# Reshaping a nanobody against an HNH endonuclease

Our target is an HNH endonuclease: MARCERGYLCKVCGKEVEELTESDLYLRYVLGEVDPELLHKLPERHIRCNPVLAQFIVAPGWPSIAIEGAFAKTELDPQFVALEESRVTRGYLRLQELGRLGLPIHDYPLPESRPEGQSSEASPR

Our starting nanobody is: QLQLVESGGGLVQAGGSMRLSCAASRNSDVAAMGWHRQAPGKQRELVAKILFTSINYADSVKGRFTISRDNTKNTVYLQMNSLKVEDTAVYYCAAALSDDIGSYWGQGTQVTVSS

At the site, the target offers a hydrophobic patch of F56, F71, L76 and F80, beside exposed loop backbone from E68 to A70. Its charged E33, R45, E84 and R87 lie around them. All three binding loops of the nanobody, CDR1 to CDR3, reach this surface. Numbering runs sequentially along each chain, not by an antibody scheme.

Every structure and binding outcome here is a computed prediction, not a measurement. Each round starts from the best design so far, which we call the reference.

## Round 1: K49W+L97Y+D99P

Predicted binding after K49W+L97Y+D99P remains comparable, so we keep the starting design. W49 gives up lysine's hydrogen bond to the target's A70 backbone but adds packing against target F56 and F80, possibly an even trade. P99 meets target V12 as the aspartate does, and Y97 finds no lasting partner.

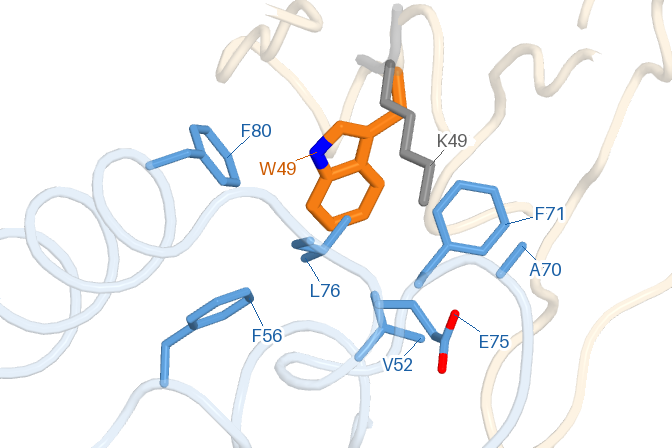
K49W is shown near target F56, A70, F71 and F80, with the old side chain gray, the new one orange and target residues blue. The close-ups each come from a single predicted structure, whose polar contacts are dashed; the description keeps to bonds found in a majority of the models.

## Round 2: I101H

With I101H, predicted affinity stays about level, and the reference stands. Isoleucine rests against target I67 and shares a backbone hydrogen bond with target E68, while histidine holds neither contact steadily. The contacts don't explain why this costs so little.

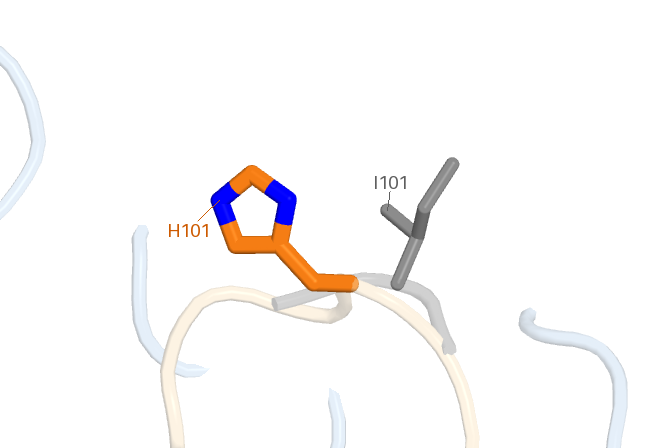
I101H is shown with the old binder laid onto the new pose.

## Round 3: A96V+S103L

Modeled binding with A96V+S103L worsens sharply. In the reference, A96 sits against target F71, and S103 hydrogen-bonds to the target's A70 backbone. The variant cannot be placed reliably, so crowding by either larger side chain is only an inference.

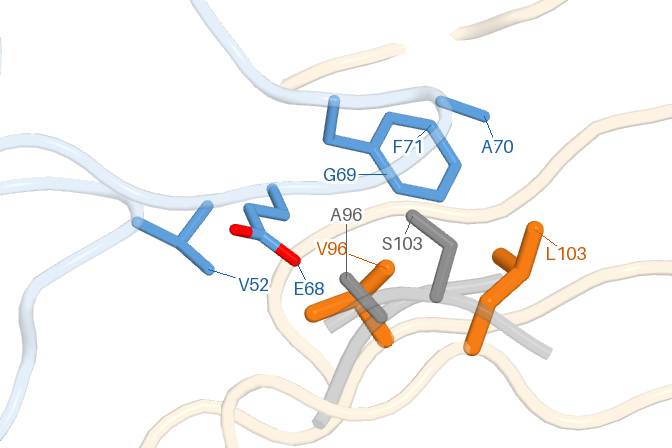
A96V+S103L is shown beside target G69, A70 and F71.

## Round 4: S103G

The S103G variant's computed interaction loses strength against the reference. Glycine only grazes target E68 and G69, and the serine's hydrogen bond to target A70 disappears, as does the one from binder K49. That suggests the small hydroxyl helps secure this target loop.

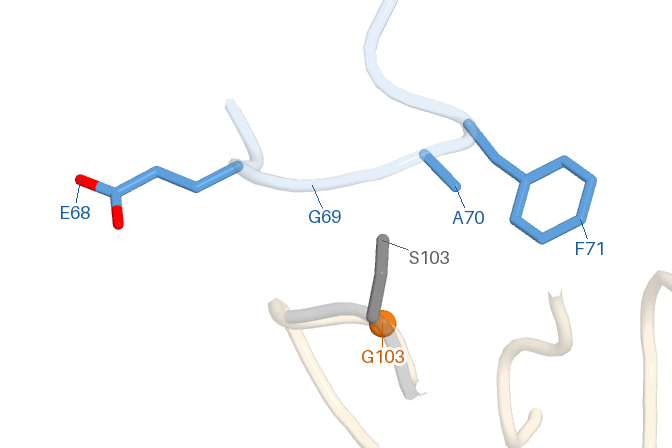
S103G is shown along target residues E68 to F71.

## Round 5: S98A

What S98A does to predicted binding is leave it about as is, and we don't carry it forward. Either side chain merely skims target R45, C49, N50 and P51, so this hydroxyl seems dispensable.

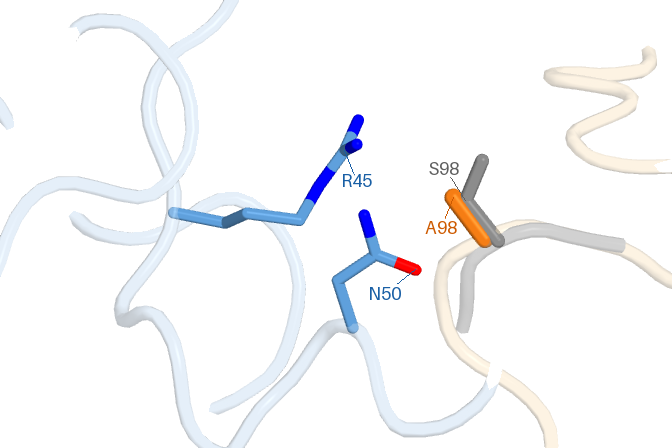
S98A is shown near target R45 and N50.

## Round 6: D29G+A31L+S98A

Predicted binding after D29G+A31L+S98A deteriorates greatly, leaving no trustworthy model of the complex. Glycine removes the charge that pairs with target R45, and leucine adds bulk where alanine meets target V52. Since S98A alone is neutral, we suspect the other substitutions but cannot separate them.

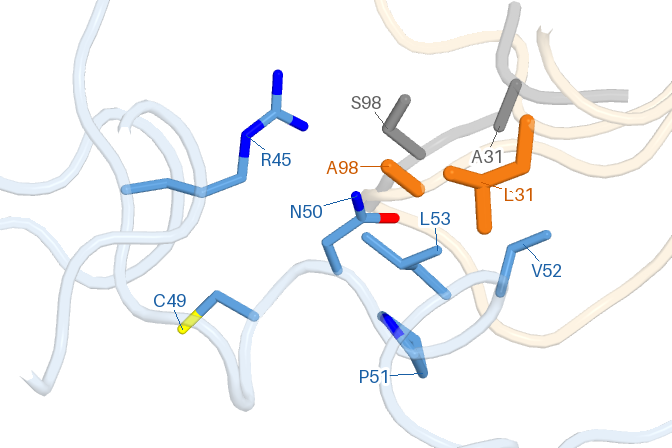
A31L+S98A is shown near target R45, N50 and V52, with the variant laid onto the earlier design's pose.

## Round 7: D99S+G102R+S103R

With D99S+G102R+S103R, expected affinity falls far below the reference, and the binder's placement becomes uncertain. In the reference, D99 touches target V12, while G102 and S103 lie along the target's E68 to A70 stretch. Long arginines may not fit there, even with a glutamate nearby.

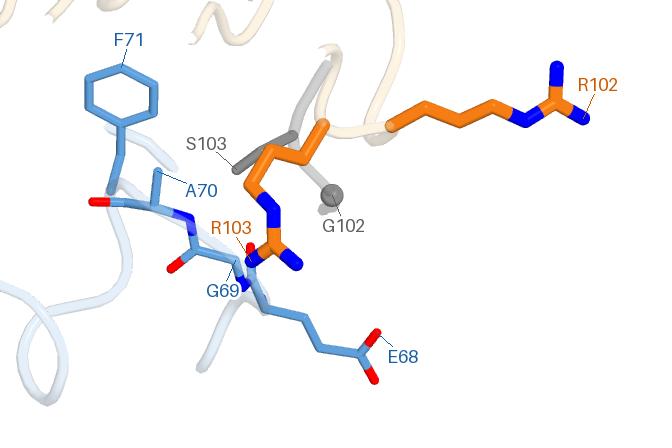
G102R+S103R is shown by target E68 to F71, with the variant laid onto the earlier design's pose.

## Round 8: S54R

Modeled binding with S54R improves, giving us a new reference. Serine hydrogen-bonds to target E84 and R87. Arginine lies against both, keeps the contact with target F80 and forms a salt bridge with E84, which apparently outweighs having R87's positive charge close by. Binder N56 also gains a hydrogen bond to the target's D77 backbone.

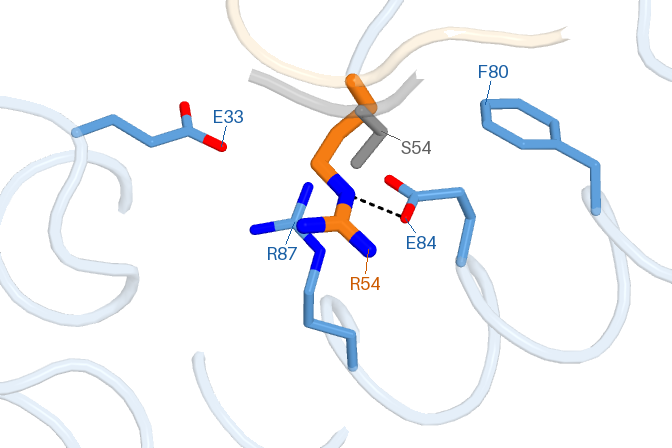
S54R is shown with target F80, E84 and R87.

## Round 9: D99G+I101H

The D99G+I101H variant's predicted interaction gains strength, and we carry both substitutions forward. G99 eases away from target V12. H101 keeps isoleucine's contacts with target I67 and E68, reaches target P51 and hydrogen-bonds to the target's A66 backbone.

Recall that I101H alone brings no gain. Perhaps flexible glycine lets the loop seat the histidine, although the binder now also carries R54.

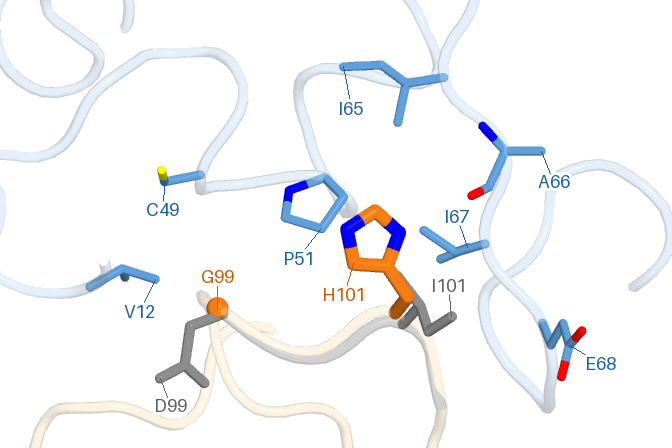
D99G+I101H is shown with target V12, P51, A66, I67 and E68.

## Round 10: A32R

What A32R does to computed binding is weaken it severely. Alanine nestles against target F71, whereas the arginine variant has no dependable placement. A long, charged side chain probably cannot be accommodated in this hydrophobic spot.

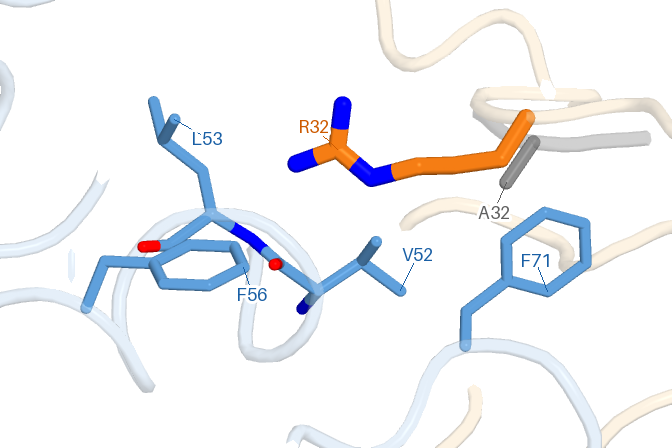
A32R is shown among target V52, L53, F56 and F71.

## Round 11: R54S+N56D+H101T

Predicted binding after R54S+N56D+H101T deteriorates. S54 gives back the salt bridge with target E84, D56 brings a negative charge close to target D77, and T101 loses histidine's contacts with target P51 and A66. Round 8 suggests the reversal at 54 matters, but all three could contribute.

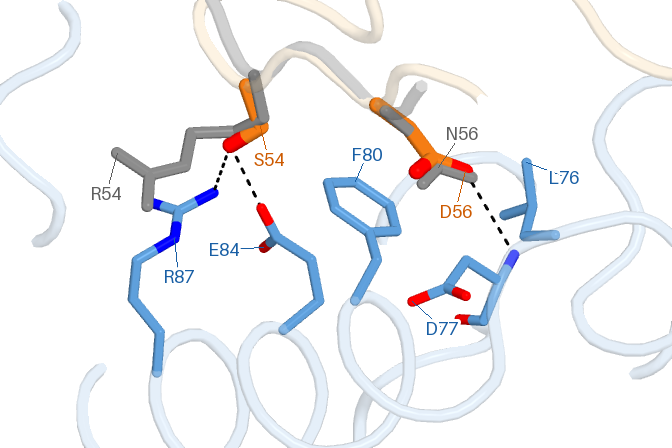
R54S+N56D is shown with target D77, F80, E84 and R87.

## Round 12: A94N+L97R+G99W

With A94N+L97R+G99W, modeled affinity drops steeply. N94 puts a polar amide against target F71 and A70, R97 stays as peripheral as the leucine, and W99 leans on target V12. Burying the amide or losing glycine's flexibility could each be costly, despite the added contacts.

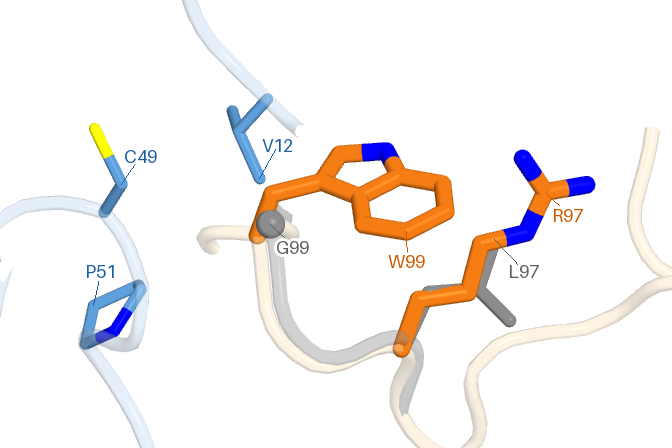
L97R+G99W is shown with target V12, C49 and P51.

## Round 13: L97W

Predicted binding with L97W worsens. Leucine only brushes target V52, and tryptophan makes no persistent contact, so the interface offers no clear explanation.

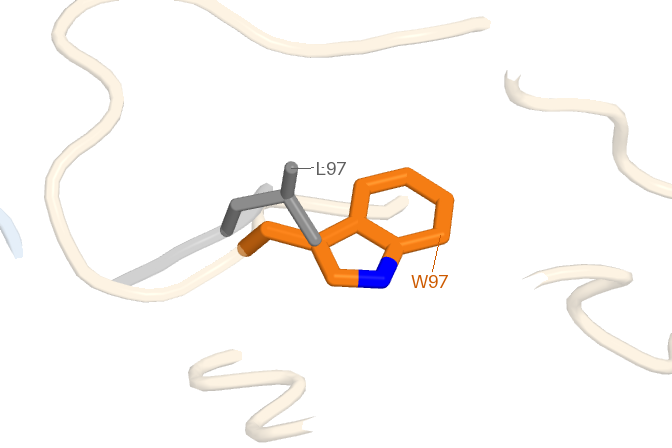
L97W is shown with no target residue close enough to draw.

## Round 14: F52Y

The F52Y variant's computed interaction gains strength, and it becomes the reference. Phenylalanine lies against target N50, V52 and L53. Tyrosine instead meets target R28 and N50, forming a hydrogen bond with the latter. A ring with a polar tip seems well suited to these polar neighbors.

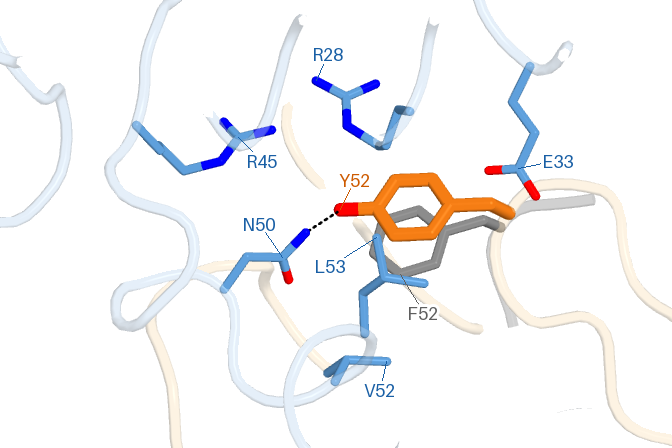
F52Y is shown with target R28, N50, V52 and L53.

## Round 15: L51D

What L51D does to predicted binding is weaken it drastically. Leucine sits among target F56, F71, L76 and F80, and aspartate engages none of them steadily. Binder K49 and T53 also lose hydrogen bonds to the target. The likely reason is that a carboxylate gains little by leaving water for a hydrophobic patch.

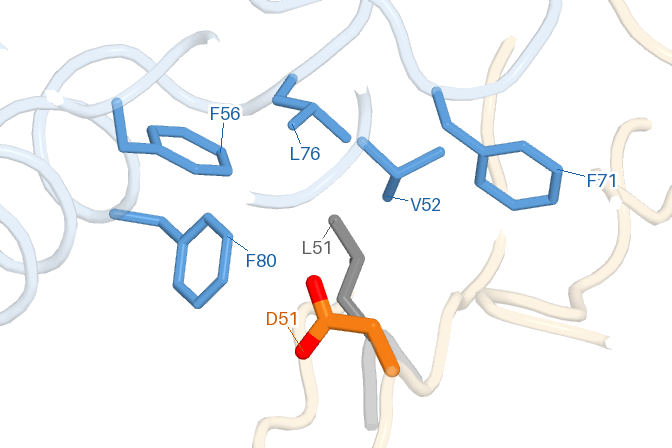
L51D is shown with target F56, F71, L76 and F80.

## Round 16: L51I+S98A+H101S

Modeled binding after L51I+S98A+H101S improves, and all three substitutions enter the reference. I51 retains target F56 and L76 but lets go of F71 and F80. A98 touches target R45, as the serine does. S101 loses target P51 while keeping I67 and the backbone bond to E68. These contacts don't account for the gain, and no single substitution can claim it.

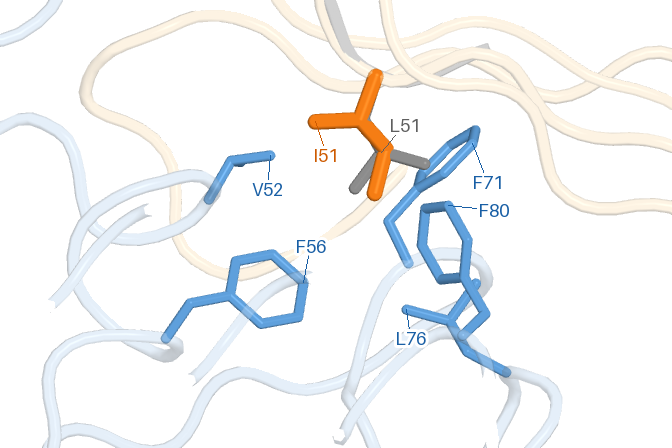
L51I is shown with target F56, F71, L76 and F80.

## Round 17: G34L+Y52T

With G34L+Y52T, predicted affinity is greatly diminished. T52 swaps tyrosine's partners, target R28 and N50, for hydrogen bonds to target E33 and R87. L34 presses on target F71, which glycine hardly reaches, while binder K49 loses its hold on target A70, F71 and E75. Leucine may displace that lysine, though the missing aromatic ring could matter too.

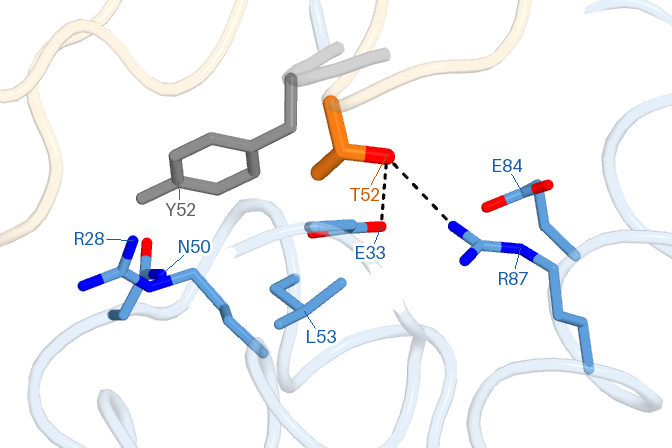
Y52T is shown with target R28, E33, N50 and R87.

## The resulting design: L51I+F52Y+S54R+S98A+D99G+I101S

The best design overall comes from round 16 and is predicted to bind far better than the start, with a confidently modeled interface.

Here is its sequence: QLQLVESGGGLVQAGGSMRLSCAASRNSDVAAMGWHRQAPGKQRELVAKIIYTRINYADSVKGRFTISRDNTKNTVYLQMNSLKVEDTAVYYCAAALAGDSGSYWGQGTQVTVSS

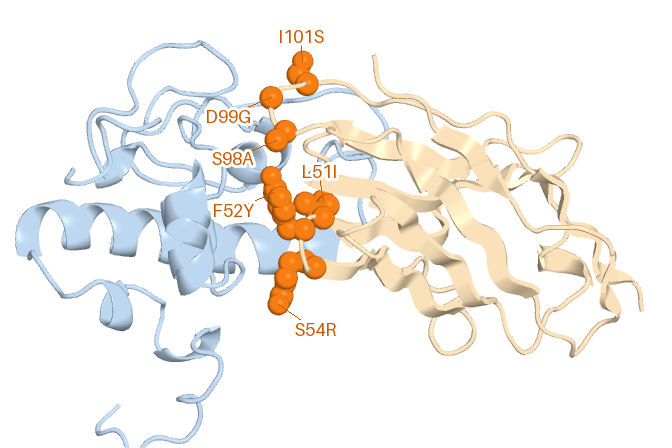
The whole final complex shows the target in pale blue and the binder in pale orange, with side chains that differ from the start as orange spheres.

## What this target wants from a binder

At the center, the predictions favor small, nonpolar binder residues around target F71, namely A32, A94 and A96. Every variant that enlarges one fares far worse, though only A32R is tested alone. Binder position 51 calls for an aliphatic side chain, isoleucine or leucine, against target F56 and L76.

Around that center, they favor well-placed polar groups. The clearest gains are arginine at binder position 54, pairing with target E84, and tyrosine at 52, bonding to target N50. The favored design also keeps binder K49, N56 and S103 hydrogen-bonded to target backbone, and binder D29 paired with target R45. Binder position 101 accepts several side chains, and each reference keeps its backbone bond to target E68. Glycine at binder position 99 may help it settle.

The predictions argue against charge in the hydrophobic patch, tryptophan at binder position 97, and removing or enlarging the binder's serine at 103. They favor a close fit over sheer bulk, with a compact hydrophobic center and matched polar partners around it.